# Mutating a minibinder against a YCII-related protein

## The starting design

The starting design is a 77-residue minibinder directed at a YCII-related domain-containing protein from an Anaerolineae bacterium. Every structure and binding outcome here comes from computational prediction, not from measurement.

Target sequence: MYVINYTPGAAWIAGQSISDQPLMEHSSYLQQLFDEQRLLFAGPFLDNAGGMAIISVQNEVEAQAIVNCDPAVVNQIFQASLHPWLTLFDSHAGKSLKSRSANEA

Starting binder sequence: MTLEEARGKSRAELIRLATRLAREVKRKYGRRFGARIPRNPTKQEAEILLAFVIMRDPNSPEARLARRLKAALKEVQ

Co-folded model of the target and the binder:
């Protein structure tokens, strides 16, 4: 697994929150990764520091390609760092998807 | 609801309407709208949820309402 850490880039609109940044193409890109089962989690930081994504891909070459093709990175709205990651604590280990969905309601 | 009607609502009413809309869209799209919706969202959380509603289906009736709620919510303190 890999963590993508997004921070504001050169094209980030100063003084505006993440909900007002021009991130439509980025959101569509993340939706595509999610539909391909390559995106596990993604969301913004609530302090406007950027956001993060956790991706499930086979190797770092594929992960770096995902970062490099991200419209938010290409358009410099975000900068990104990529980190290979190992889960050591998982409160959801052994829980069913149905139980997790009920908790989200 | 028109934009004018949305602008007439309080901060708390706009947050409740945004939350209700996000929950309706989550039921419609299932896991393709994976947002974990807080029980009592802040204004900022509501604005982020409305942006996500717009992004999931930009031409939907839900997105049109979300744009109006987001515009009104941005104007309140």
């Amino acid at each position: 697994m890999y963590v993508i850490n997004y921070t504001p880039g050169a094209a980030w609109i100063a003084g505006q929150s993440i909900s007002d940044q021009p991130l439509m193409e980025h959101s569509s890109y993340l939706q595509q990764l999610f539909d391909e089962q390559r995106l596990l989690f993604a969301g913004p930081f609530l302090d406007n520091a950027g956001g993060m994504a956790i991706i499930s891909v086979q190797n770092e070459v594929e992960a770096q390609a995902i970062v490099n093709c991200d419209p938010a990175v290409v358009n410099q709205i975000f900068q990104a760092s990529l980190h290979p990651w190992l889960t050591l604590f998982d409160s959801h280990a052994g829980k069913s998807l149905k139980s997790r969905s009920a908790n989200e309601a | 609801m028109t934009l004018e009607e949305a602008r007439g609502k309080s901060r708390a009413e706009l947050i409740r309407l945004a939350t209700r809309l996000a929950r309706e869209v989550k039921r419609k799209y299932g896991r393709r709208f994976g947002a974990r919706i807080p029980r009592n969202p802040t204004k900022q959380e509501a604005e982020i949820l409305l942006a996500f509603v717009i992004m999931r289906d930009p031409n939907s009736p839900e997105a049109r309402l979300a744009r109006r709620l987001k515009a009104a919510l941005k104007e309140v303190q």

The binder's third helix lies across target Ile18, Leu23, Met24, Ser27, Pro44 and Leu46. A loop before it reaches target Gln31, Phe34 and Asp35, while the fourth helix meets target Ser19 and Asp20. Each mutant is made from, and compared with, the best design so far, called the incumbent. Residues belong to the binder unless marked as the target's.

## Q44K and A51S

In helix 3, Gln44 packs against target Leu46 and hydrogen-bonds to its backbone, while Ala51 grazes target Ser19. What do Q44K and A51S do to affinity?

Result: They leave predicted affinity about unchanged, and the incumbent stays. Lys44 keeps the glutamine's contacts and adds a hydrogen bond to target Asn48, while Ser51 makes only light contact. The pose shifts, and lost salt bridges to target Asp20 and Asp35 may offset the gains.

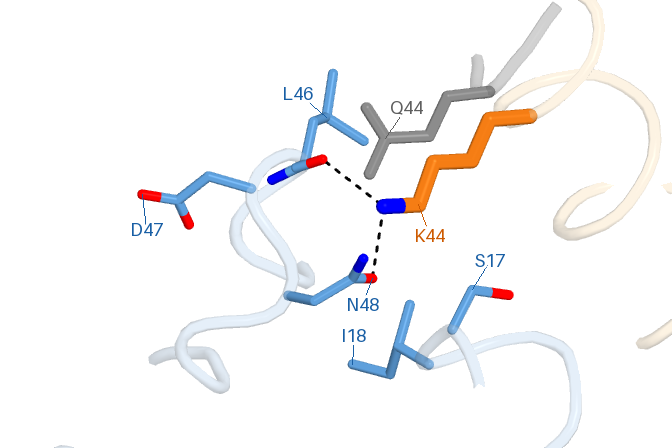
Q44K near target Leu46 and Asn48, with the old side chain gray, the new one orange and target residues blue. Dashes in these pictures mark polar contacts in a single prediction; the text counts only contacts that most of the models share.

## M55N and R56V

Further along helix 3, Met55 rests on target Leu23, Met24 and Ser27, and Arg56 brushes target Gln31. Do M55N and R56V make a better or a worse binder?

Result: A far worse binder, as modelled. In a shifted pose, Asn55 hydrogen-bonds to target Ser28 but keeps only target Met24 of its former partners, and Val56 makes no lasting contact. A small polar residue probably covers this largely nonpolar patch poorly.

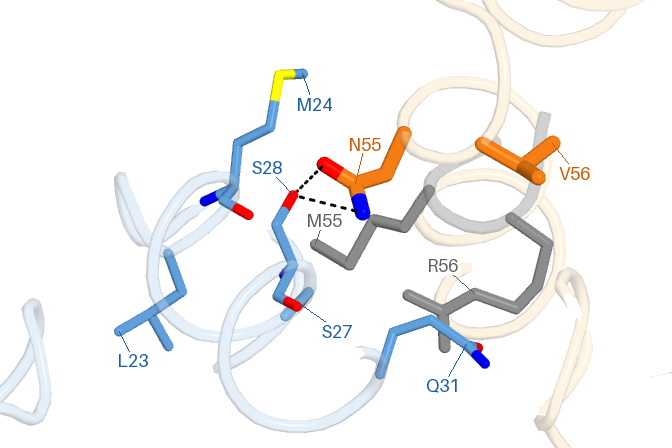
M55N and R56V with target Leu23, Met24, Ser27, Ser28 and Gln31.

## E45N and A51K

Glu45, also in helix 3, lies against target Leu46, and Ala51 just reaches target Ser19. Will E45N and A51K let the binder engage more strongly?

Result: No, far less strongly in the prediction. The binder cannot be placed reliably, so no contacts explain the loss. Lysine may be too long for the space at position 51, but either mutation could be responsible.

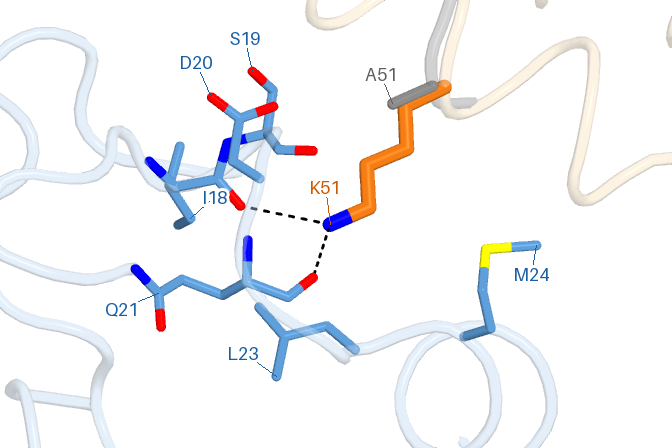
A51K among target Ile18, Ser19, Asp20 and Met24.

## Q44I and M55Y

Gln44 hydrogen-bonds to the backbone of target Leu46, and Met55 covers target Leu23, Met24 and Ser27. Do Q44I and M55Y compromise binding?

Result: They don't; they strengthen predicted binding, and this mutant becomes the incumbent. Tyr55 keeps the methionine's packing and adds a hydrogen bond to the backbone of target Gln21. Ile44 retains only packing on target Leu46, and the pose shifts, costing Arg32 its salt bridge. The ring at 55 plausibly suits the nonpolar patch, though its effect is not isolated.

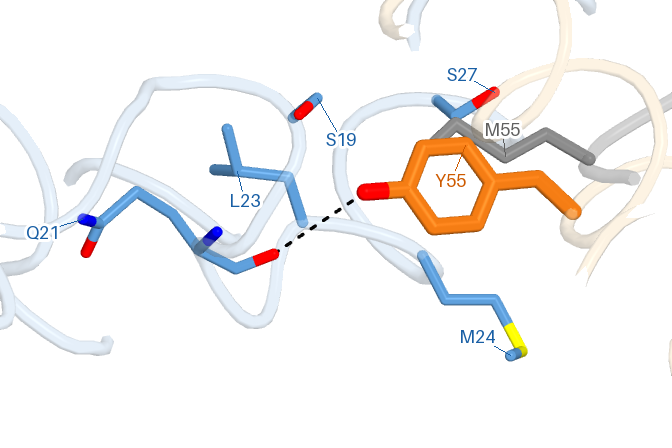
M55Y beside target Gln21, Leu23, Met24 and Ser27.

## R31Y and A51T

Loop residue Arg31 leans on target Phe34 and forms hydrogen bonds with it and with target Gln31. Ala51 now sits against target Ser19. Good or bad for binding: R31Y with A51T?

Result: Good, by prediction, and both mutations pass into the new incumbent. Tyr31 only skims target Phe34, Thr51 still meets target Ser19, and the backbone of Arg32 gains a hydrogen bond to target Gln31. These contacts do not clearly explain the improvement.

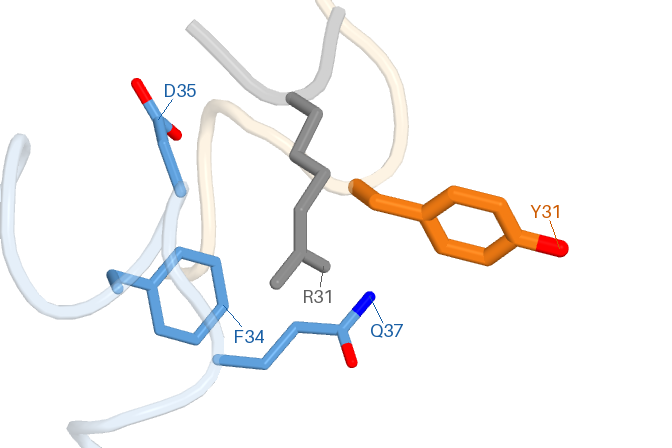
R31Y near target Phe34, Asp35 and Gln37.

## Y31Q and E45R

Tyr31 lightly touches target Phe34, and Glu45 rests on target Leu46. What do Y31Q and E45R do to affinity?

Result: They lower predicted affinity sharply. The pose shifts, and the backbone hydrogen bond to target Gln31 passes from Arg32 to nearby loop residues, including the new glutamine. Arg45 still meets target Leu46. Reversing the charge at 45 may be costly, although no lost salt bridge points to this.

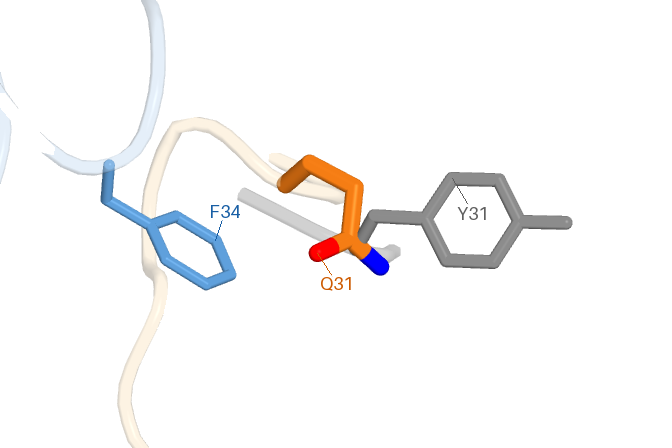
Y31Q beside target Phe34.

## R32W and E45D

In the loop, Arg32 forms a salt bridge with target Asp35, and its backbone hydrogen-bonds to target Gln31. Glu45 contacts target Leu46. Is the binder better or worse with R32W and E45D?

Result: Far worse, according to the prediction. Trp32 lies against target Gln31 but makes neither polar interaction, and the shorter Asp45 hardly reaches target Leu46. Lost charge pairing and lost reach probably both contribute.

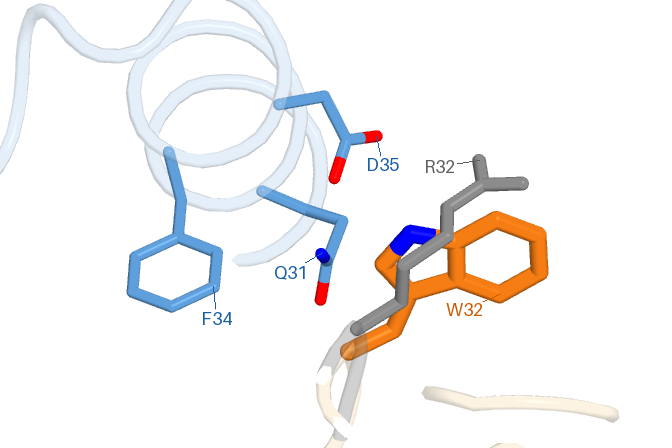
R32W with target Gln31, Phe34 and Asp35.

## I44Y and I48S

Ile44 now only grazes target Leu46, while Ile48, a helical turn away, nestles against target Ile18 and Pro44. Will I44Y and I48S make the binder engage more strongly?

Result: No, it is predicted to engage far less strongly. Tyr44 spreads over target Ser17, Leu46 and Asn48, but Ser48 merely brushes target Ser19. The likely cost is the loss of hydrophobic packing at 48, which a small polar serine cannot supply.

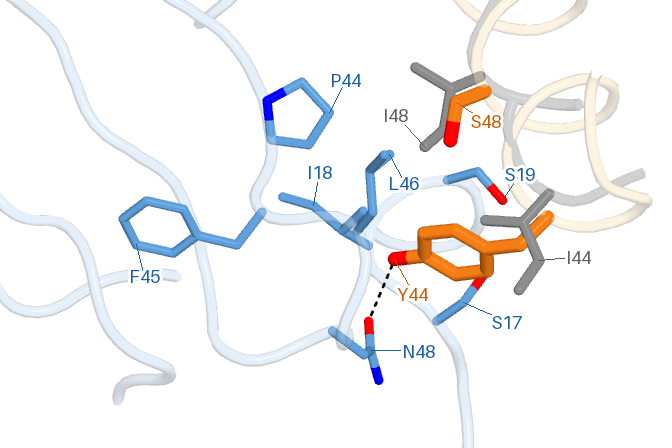
I44Y and I48S with target Ser17, Ile18, Pro44, Leu46 and Asn48.

## Y31R and F52P

Tyr31 has slight contact with target Phe34, as does Phe52 in helix 3 with target Ser27 and Gln31. Do Y31R and F52P compromise binding?

Result: Yes, predicted binding is severely compromised, and no reliable pose emerges. Earlier incumbents accommodate Arg31, so suspicion falls on proline, which lacks the backbone amide hydrogen a helix needs and may distort the main binding helix.

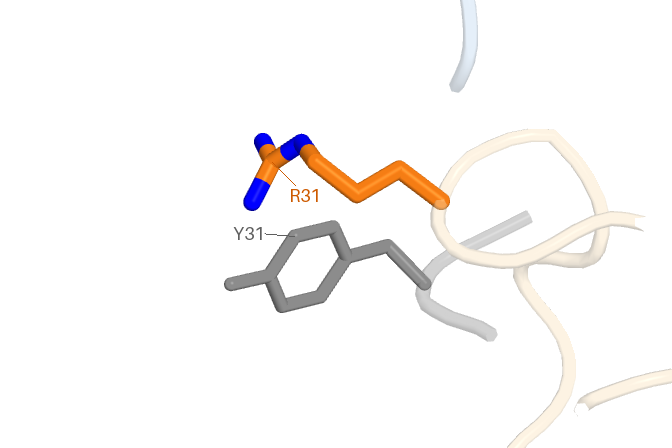
Y31R, with no target residue near enough to be drawn.

## I48L and K70I

Ile48 sits on target Ile18 and Pro44. In helix 4, Lys70 touches target Ser19, hydrogen-bonds to its backbone and pairs with target Asp20. Good or bad for binding: I48L with K70I?

Result: Bad, with a large predicted loss. Leu48 keeps the isoleucine's partners, but Ile70 has no stable contact. The pose shifts, and Tyr55 loses target Gln21 and Leu23. This suggests that the lysine helps hold the binder in position.

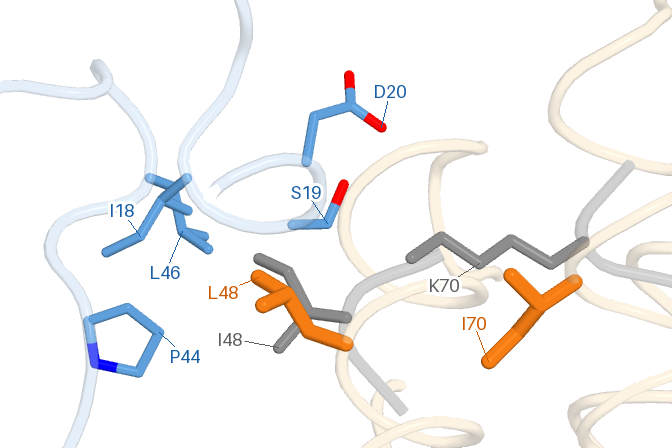
I48L and K70I with target Ile18, Ser19, Asp20 and Pro44.

## I44F and K70Y

Ile44 skims target Leu46, and Lys70 holds target Ser19 and Asp20. What happens to affinity with I44F and K70Y?

Result: Computed affinity falls steeply. Phe44 packs against target Ser17, Ile18 and Leu46, and Tyr70 hydrogen-bonds to target Ser19 and Asp20. However, the salt bridge is gone, as are hydrogen bonds from Arg32 and Tyr55. A neutral hydroxyl seems a poor substitute for a positive charge beside the aspartate.

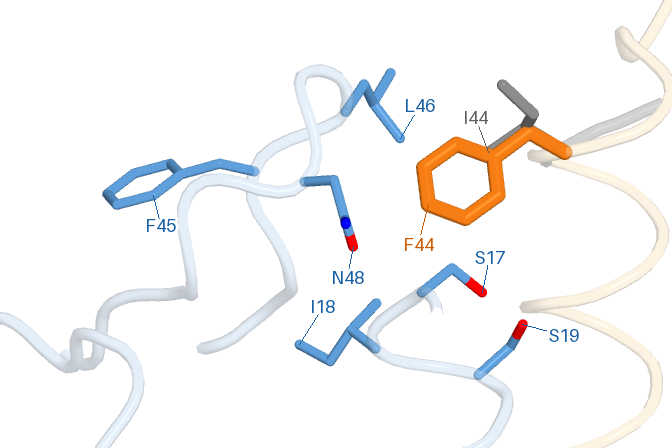
I44F near target Ser17, Ile18 and Leu46.

## I44Q and R56Y

Ile44 and Arg56 make only glancing contact with target Leu46 and Gln31, respectively. Do I44Q and R56Y give a better or a worse binder?

Result: A better binder in the prediction, and the new incumbent. Restoring Gln44 recovers packing on target Leu46 and the hydrogen bond to its backbone, while Tyr56 settles against target Gln31. Firmer contact at both ends of this helical stretch may explain the gain.

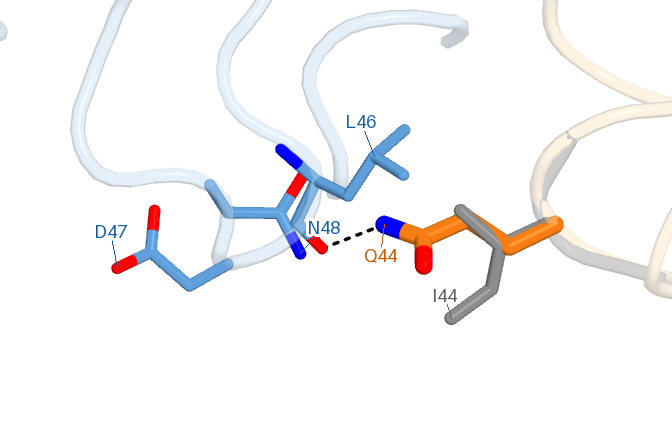
I44Q beside target Leu46, Asp47 and Asn48.

## I54K and K74W

Ile54 in helix 3 brushes target Met24, and Lys74 in helix 4 forms a salt bridge with target Asp20. Will I54K and K74W let the binder engage more strongly?

Result: No, less strongly, as modelled. Lys54 finds no steady partner, and Trp74 scarcely reaches target Asp20. Losing a positive charge beside that acidic residue is the likeliest cause.

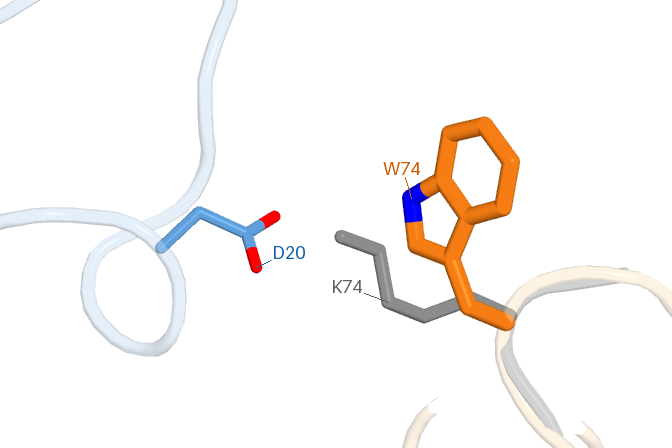
K74W next to target Asp20.

## Q44Y and Y55F

Gln44 and Tyr55 hydrogen-bond to the target backbone at Leu46 and Gln21, respectively. Do Q44Y and Y55F compromise binding?

Result: No, predicted binding is intact and about equal, so the incumbent stays. Both bonds disappear, but Phe55 preserves the packing on target Leu23, Met24 and Ser27. The ring may matter more than its hydroxyl, although new hydrogen bonds from Tyr44 to target Asn48 and from Thr51 to target Ser19 could be compensating.

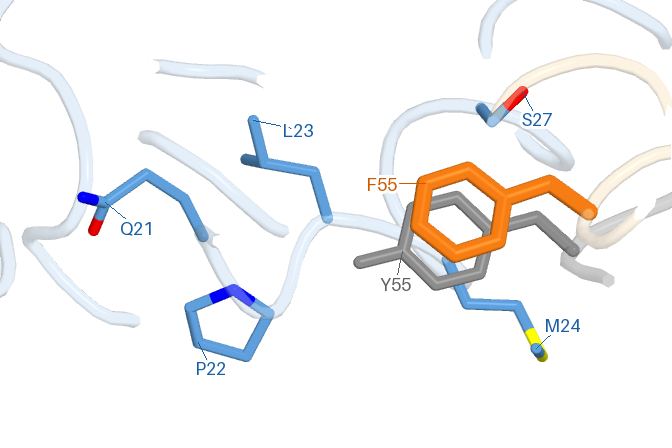
Y55F with target Gln21, Leu23, Met24 and Ser27.

## Q44H and F52Y

Gln44 both packs against and hydrogen-bonds to target Leu46, while Phe52 grazes target Ser27 and Gln31. Good or bad for binding: Q44H with F52Y?

Result: Neither good nor bad in the prediction, and the incumbent is kept. His44 reproduces the glutamine's contacts, presumably because it too can donate a hydrogen bond. Tyr52 adds a hydrogen bond to target Gln31 without evident net benefit.

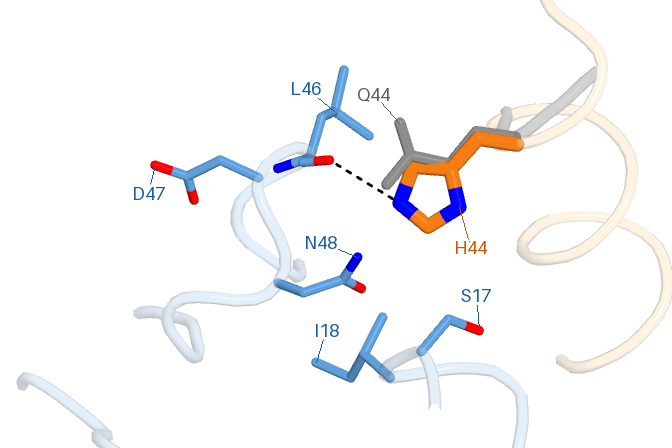
Q44H near target Ile18, Leu46 and Asn48.

## Q44H and Y55F

Gln44 holds target Leu46, while Tyr55 bonds to target Gln21 and covers the patch around target Met24. What do Q44H and Y55F together do to affinity?

Result: They leave expected affinity much the same, and the incumbent remains. His44 keeps the backbone hydrogen bond, Phe55 keeps only the packing, and Thr51 again bonds to the backbone of target Ser19. This supports the inference that the hydroxyl at 55 is dispensable.

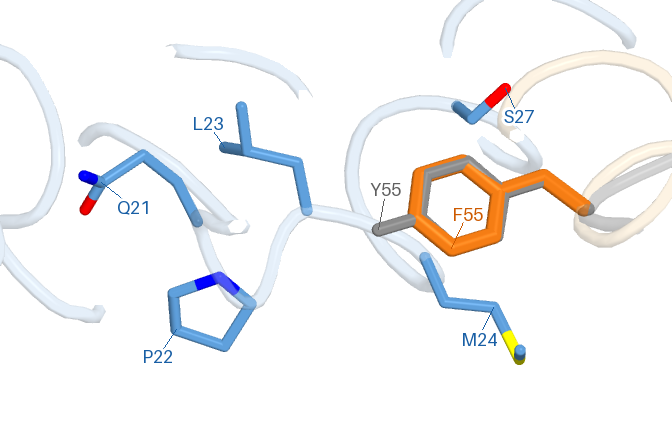
Y55F alongside target Gln21, Pro22, Leu23 and Met24.

## R32H and F52R

Arg32 pairs with target Asp35, and Phe52 lies just within reach of target Ser27 and Gln31. Do R32H and F52R make the binder better or worse?

Result: Far worse, by prediction. His32 hydrogen-bonds to target Asp35 and Arg52 to target Gln31, but the salt bridge is lost. A mostly neutral histidine probably cannot replace arginine's charge, though the new charge at 52 may also hurt.

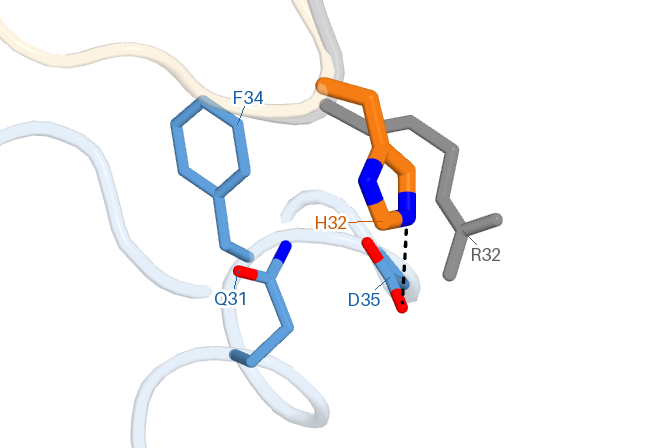
R32H beside target Gln31, Phe34 and Asp35.

## F52S and Y55D

Phe52 skims target Ser27 and Gln31, and Tyr55 spans target Gln21, Leu23, Met24 and Ser27. Will the binder engage more strongly with F52S and Y55D?

Result: No, it is expected to engage less strongly. Asp55 hydrogen-bonds to target Ser27 but gives up target Gln21 and Leu23. Ser52 has no lasting contact, and Thr51 loses its packing on target Ser19. Short polar side chains probably leave this surface poorly covered.

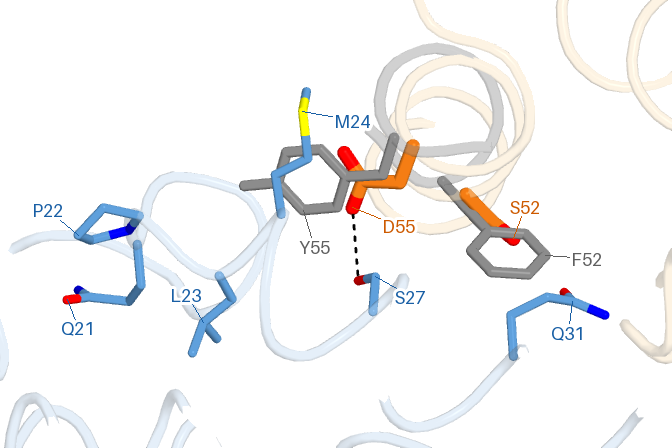
Y55D and F52S with target Leu23, Met24, Ser27 and Gln31.

## R32K and E45K

Arg32 links to target Gln31 and Asp35, and Glu45 leans on target Leu46. Do R32K and E45K compromise binding?

Result: Yes, modelled binding is compromised. Lys32 keeps the backbone hydrogen bond to target Gln31 but, despite its charge, forms no salt bridge. Lys45 still meets target Leu46, while Ile48 loses target Ile18. Arginine's reach and shape may matter at 32, though the charge reversal at 45 could share the blame.

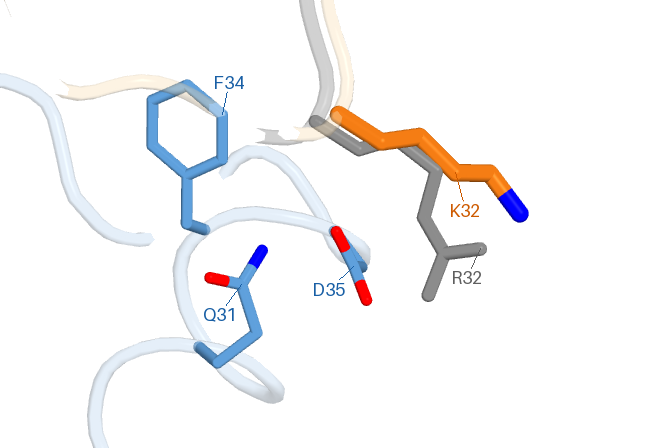
R32K near target Gln31, Phe34 and Asp35.

## The final design

The best design overall is the incumbent produced by I44Q and R56Y. It differs from the start by R31Y, A51T, M55Y and R56Y, with position 44 back at glutamine. It is predicted to bind far better than the starting design, and its interface is modelled with confidence.

Final binder sequence: MTLEEARGKSRAELIRLATRLAREVKRKYGYRFGARIPRNPTKQEAEILLTFVIYYDPNSPEARLARRLKAALKEVQ

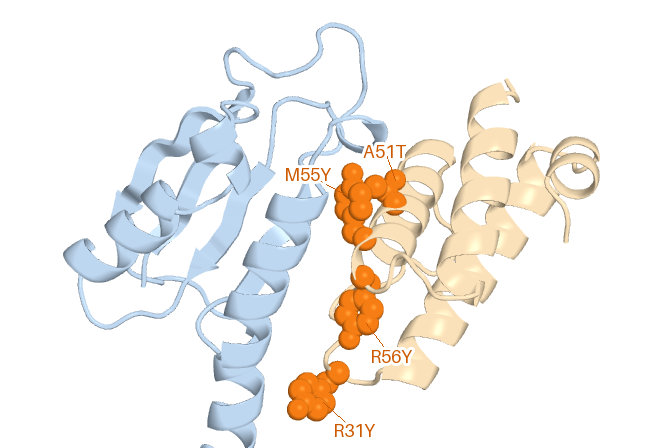
The final complex, with the target pale blue, the binder pale orange and the side chains that differ from the start as orange spheres.

## What does this target want from a binder?

Because every mutant carries a pair of mutations, preferences at single positions are inferences. Along helix 3, the predictions favor an aromatic ring at 55, tyrosine or phenylalanine, over target Leu23, Met24 and Ser27, and hydrophobic Ile48 against target Ile18 and Pro44. A compact residue such as threonine at 51 fits beside target Ser19, while Tyr56 rests on target Gln31 and loop residue Pro58 on target Met24. Position 44 is permissive, with glutamine, histidine and tyrosine all appearing in comparable designs. Glu45 is best kept, since every mutant replacing it fares worse, for reasons the contacts leave unclear.

On either side of that helix, the predictions favor positive charges facing the target's aspartates: Arg32 for target Asp35, and Lys70 and Lys74 for target Asp20. They disfavor trading these salt bridges for neutral contacts, placing small polar residues at 48 or 55, and introducing lysine at 51 or proline at 52.